# Side-chain changes in a minibinder against a bacterial acyl carrier protein

This site on a bacterial acyl carrier protein poses a mixed chemical problem: a helical patch of leucines and valines is bordered by acidic side chains. A binder must cover the greasy surface while accommodating carboxylates that are costly to strip of water.

Target sequence: MNAKTPPPTDEELLQGIAEVARQHLDFDGELTMDTPLIEAMKLDSLRLLTLVVELEDRFLVCLEEGDEDGVETVGDLVAVLRSRLA

Starting binder, 91 residues: NSPSEEEARRELKELLEELQRMKAEVLDLIRSSDFDAEEAEAAIREFADLVARLVDVAAKEGDNPSVTRKLLQELLDLVELFREEKEERAR

All structures and binding effects here are computational predictions, which only experiments could confirm. Each mutant is made from and compared with the reference, the best design so far.

## R9H

R9H, in the binder's first helix, is expected to hurt binding. Arg9 forms salt bridges with the target's Glu56 and Asp57 and hydrogen-bonds to its Val53 backbone. Histidine is shorter and mostly uncharged, so it probably cannot replace these links, though the mutant yields no reliable pose to inspect.

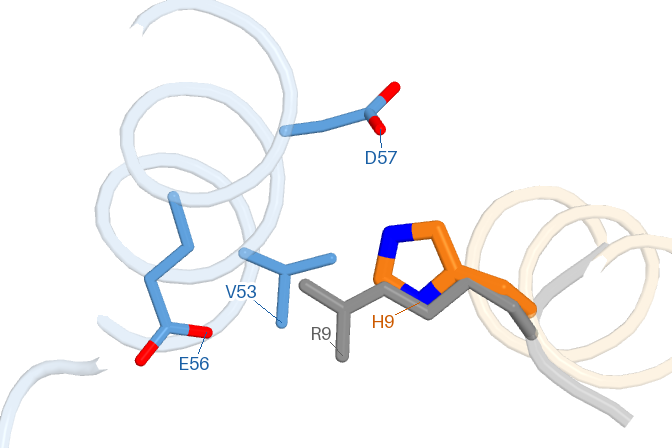
R9H near the target's Val53, Glu56 and Asp57, with the old side chain gray, the new one orange and target residues blue. In every panel, a dashed line is a polar contact in that particular model; only those that persist from model to model count as bonds in the text.

## L16A

L16A is predicted to be deleterious. Leu16, also in the first helix, rests against the target's Leu49 and Val53. The mutant's placement is uncertain, but alanine's methyl group would plausibly leave that hydrophobic surface poorly covered.

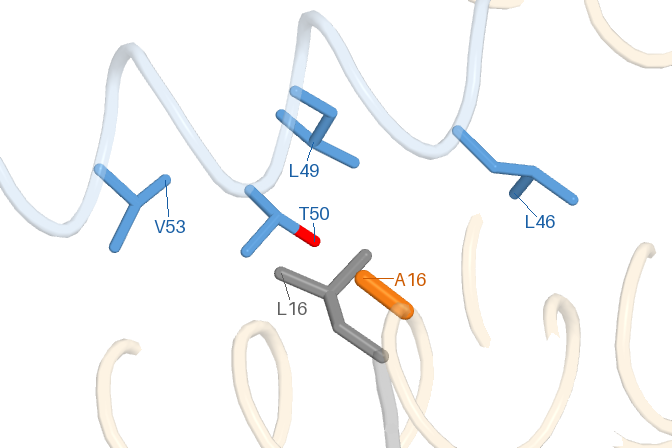
L16A with the target's Leu46, Leu49, Thr50 and Val53.

## K70N

In the third helix, K70N is predicted to be neutral. Lys70 lies along the target's Ser45, Leu48 and Leu49 and pairs with its Glu68, whereas asparagine only grazes Ser45. Either those contacts contribute little, or small shifts elsewhere compensate. The reference keeps lysine.

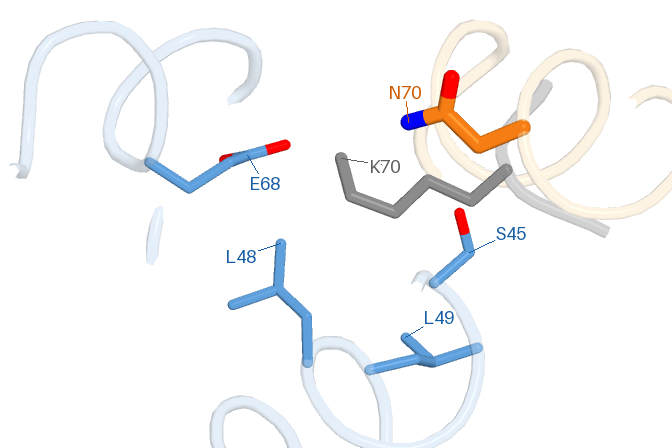
K70N with the target's Ser45, Leu48, Leu49 and Glu68.

## L16W

L16W is expected to hurt greatly. Tryptophan is much bulkier than the leucine that fits against the target's Leu49 and Val53, and no dependable pose emerges. Together with the alanine result, this suggests a space with narrow size limits.

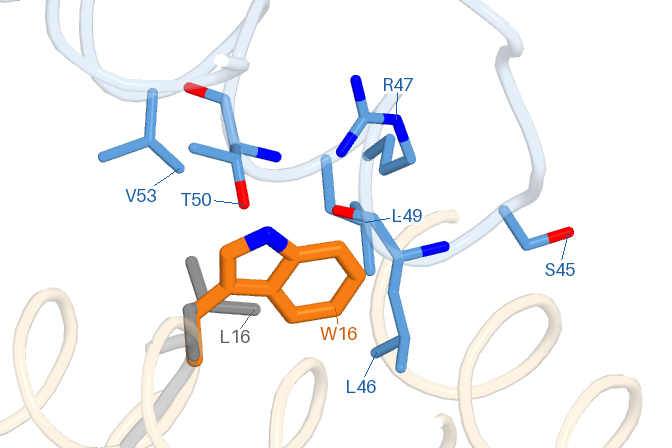
L16W, laid onto the earlier design's pose, with target residues including Leu46, Leu49, Thr50 and Val53.

## N64Y

N64Y is predicted to be strongly beneficial. Asn64, in the loop before the binder's third helix, merely brushes the target's Glu65. Tyrosine packs against the target's Leu49 and hydrogen-bonds to its Glu56. A ring tipped with a hydroxyl seems well suited to this boundary between greasy and acidic surface. Although the binder's Leu12 and Lys70 lose some packing, this mutant becomes the reference.

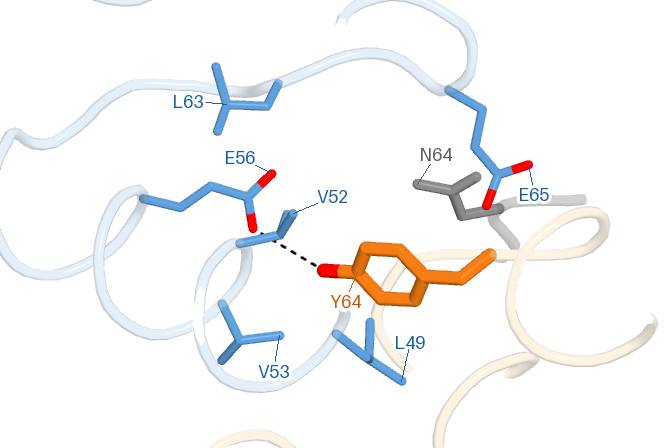
N64Y with target residues including Leu49, Val53, Glu56 and Glu65.

## L54M

A large loss of predicted binding follows L54M, in the second helix. The binder's Leu54 hardly reaches the target's Leu46 and Leu49, while methionine settles against Leu49. Meanwhile, the binder's Tyr64 loses both its packing on Leu49 and its hydrogen bond to the target's Glu56. The new contact may come at the expense of better ones.

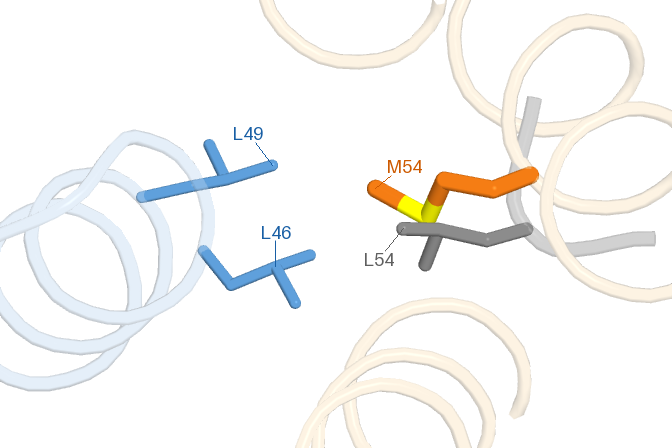
L54M with the target's Leu46 and Leu49.

## D63R+L71I

Together, D63R+L71I is expected to help. The binder's loop residue Asp63 has no stable target contact, but arginine forms a salt bridge with the target's Glu56 and hydrogen-bonds to the target's Leu63 backbone. In the third helix, Ile71 extends leucine's contact with the target's Leu46 to Ser45 and Leu49. This mutant alone cannot apportion the credit, and both changes enter the reference.

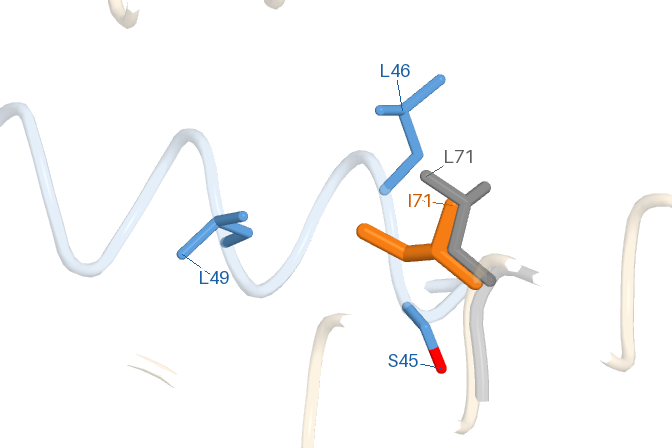
L71I with the target's Ser45, Leu46 and Leu49.

## L16F

L16F is predicted to be strongly deleterious. Phenylalanine retains leucine's contacts with the target's Leu49 and Val53 and adds Thr50, while the binder's Leu12 loses Val53. The rigid ring probably disturbs the surrounding fit, consistent with the tryptophan result. Touching more residues need not mean packing better.

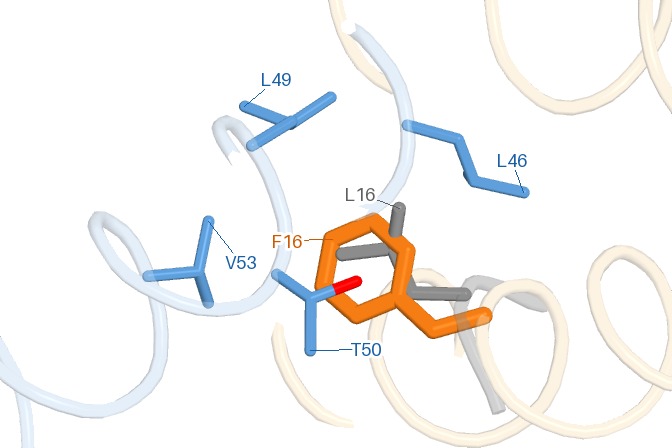
L16F with the target's Leu46, Leu49, Thr50 and Val53.

## E74K

The charge reversal E74K, in the third helix, is expected to hurt. Glu74 sits close to the like-charged Asp44 of the target, yet hydrogen-bonds to the side chain and backbone of the target's Ser45. Lysine gains a salt bridge with Asp44 but gives up those bonds, and the binder's Gln20 loses its hydrogen bond to the target's Arg47. The hydrogen bonds apparently outweigh the improved charge pairing.

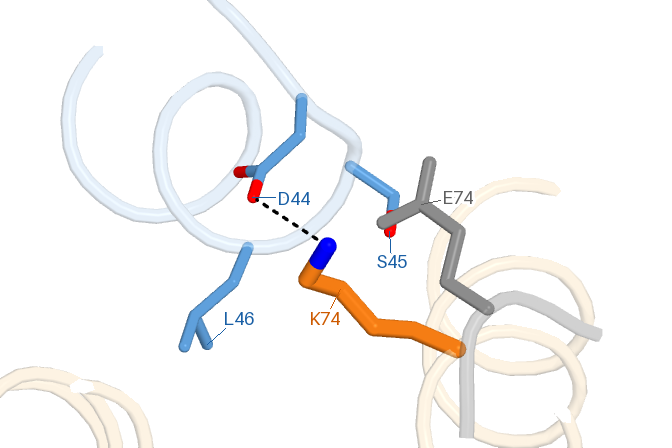
E74K with the target's Asp44, Ser45 and Leu46.

## R63Y

R63Y is predicted to be deleterious. Arginine's links to the target's Glu56 and Leu63 backbone disappear, and tyrosine finds no lasting contact. The residue that suits neighboring position 64 does not suit this one, which seems to favor a flexible, positively charged side chain.

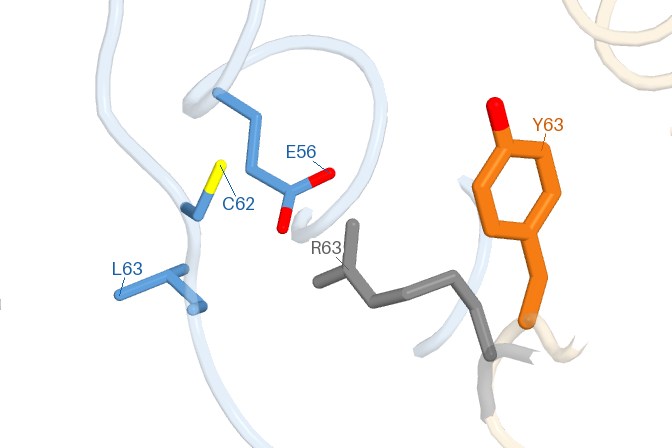
R63Y with the target's Glu56, Cys62 and Leu63.

## R63K+E74D

The pair R63K+E74D is predicted to be neutral. The binder's Lys63 preserves the salt bridge with the target's Glu56 but drops the backbone bond. Its Asp74 still hydrogen-bonds to the target's Ser45, though no longer to the backbone. Each change may preserve what matters most, but opposing effects could also cancel. Neither is carried forward.

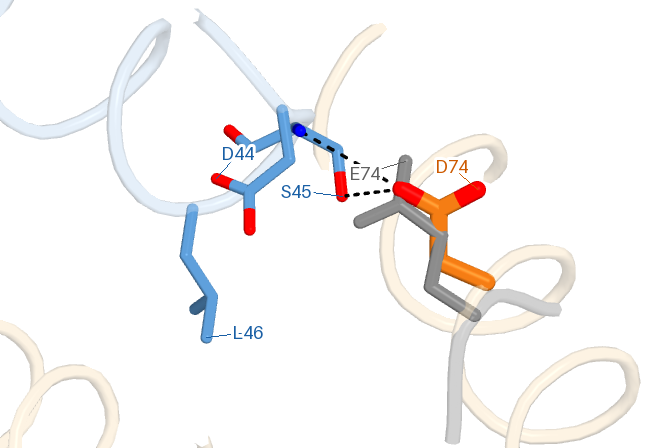
E74D with the target's Asp44, Ser45 and Leu46.

## I71L

Reverting with I71L is expected to make little difference. Leucine keeps isoleucine's packing on the target's Ser45 and Leu46 and loses Leu49. This isolates one half of D63R+L71I and points to Arg63 as the main source of that gain. Ile71 stays in the reference.

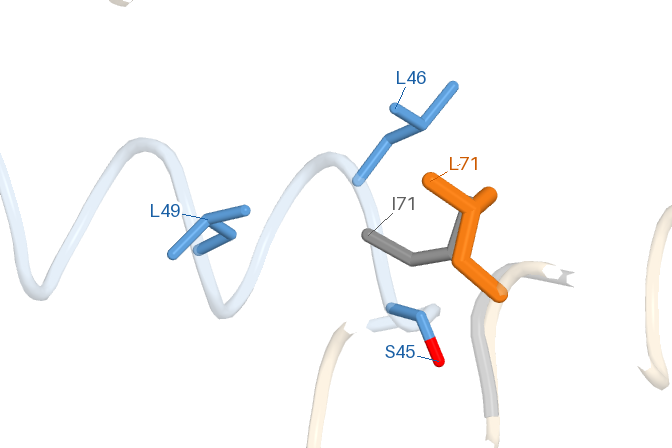
I71L with the target's Ser45, Leu46 and Leu49.

## K70R

K70R is predicted to be neutral. In this reference, Lys70 only skims the target's Ser45 and Asp69, and arginine similarly skims Ser45 and Leu48. As with asparagine, the position appears tolerant, and lysine remains.

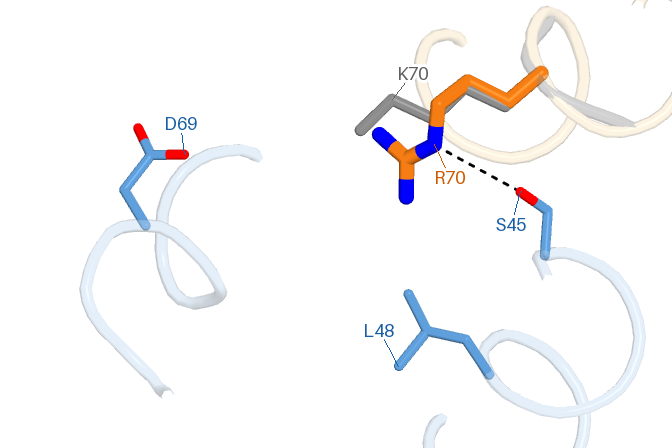
K70R with the target's Ser45, Leu48 and Asp69.

## K23N

For K23N, in the first helix, the predicted effect is neutral. Lysine's salt bridge with the target's Asp44 gives way to faint contact with Asp44 and Leu46. An ion pair can be worth little when water competes for both partners, which may apply here. The change is not kept.

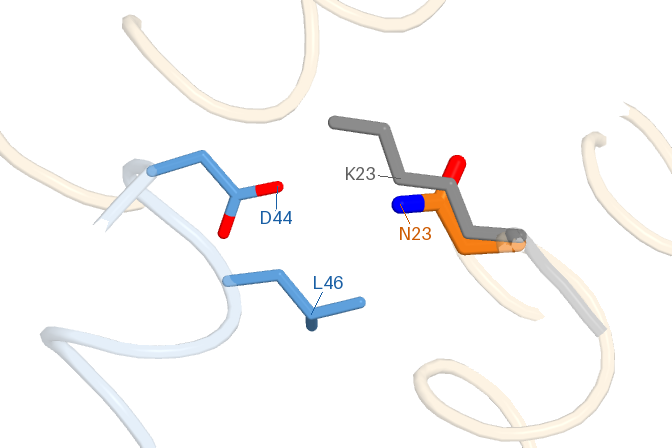
K23N with the target's Asp44 and Leu46.

## V67W

V67W, near the start of the third helix, is expected to help. Valine contacts the target's Ser45 and Leu49. Tryptophan leaves Ser45 but spreads across the target's Leu49, Val52, Glu64, Glu65 and Glu68, hydrogen-bonding to Glu68 and, through its own backbone, to Glu65. There seems to be room here for an indole, which offers both a broad nonpolar face and a hydrogen-bond donor. This mutant becomes the reference.

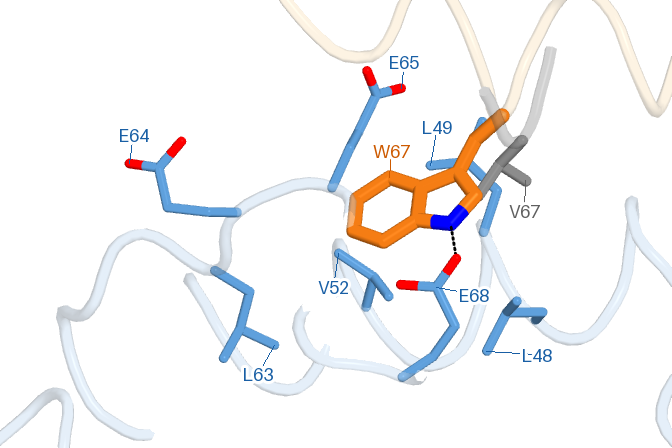
V67W with target residues including Leu49, Val52, Glu64, Glu65 and Glu68.

## Y64L+E74N

Y64L+E74N is predicted to be strongly deleterious. The binder's Tyr64 packs on the target's Leu49, Val53 and Glu56 and hydrogen-bonds to Glu56, while leucine makes no consistent contact. Asn74 keeps a hydrogen bond to the target's Ser45 and touches Leu46, but loses glutamate's bonds to their backbones. The binder's Leu16 and Gln20 also lose contacts. The earlier gain from N64Y makes tyrosine's removal a likely contributor, although these two changes are not separated.

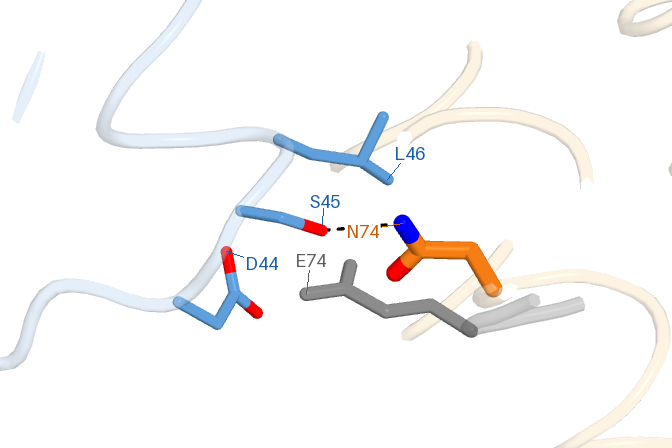
E74N with the target's Asp44, Ser45 and Leu46.

## The final design

The best design carries D63R+N64Y+V67W+L71I. Its modelled interface is confident, and it is predicted to bind far better than the start.

Final sequence: NSPSEEEARRELKELLEELQRMKAEVLDLIRSSDFDAEEAEAAIREFADLVARLVDVAAKEGRYPSWTRKILQELLDLVELFREEKEERAR

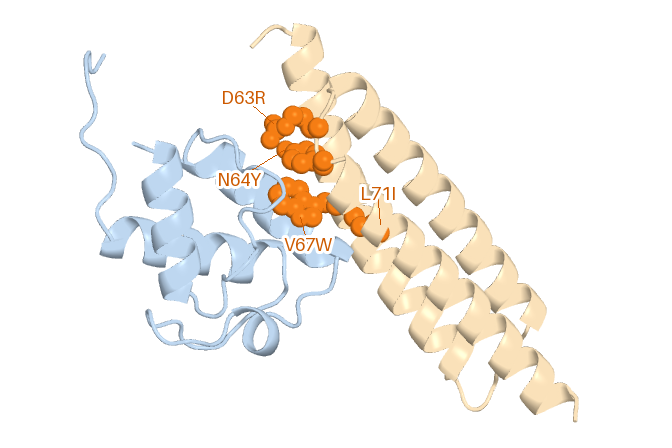
The final complex, with the target pale blue, the binder pale orange and side chains that differ from the start as orange spheres.

## What this target wants from a binder

The predictions favor closely fitted aliphatic side chains over the target's Leu46, Leu49 and Val53. Binder position 16 prefers leucine to smaller or aromatic replacements, while position 71 accepts leucine or isoleucine. Where that patch meets acidic residues, they favor aromatics that can hydrogen-bond: tyrosine at binder position 64 and tryptophan at 67.

Around the target's Glu56 and Asp57, the predictions favor positive charge, with arginine at binder position 9 and arginine, or possibly lysine, at 63. Position 74 appears to need a hydrogen-bond acceptor for the target's Ser45, even with Asp44 nearby. Positions 23 and 70 tolerate the changes tried.

The changes to avoid are those that add a contact while disrupting others in the models: an aromatic ring at binder position 16, methionine at 54, or lysine at 74.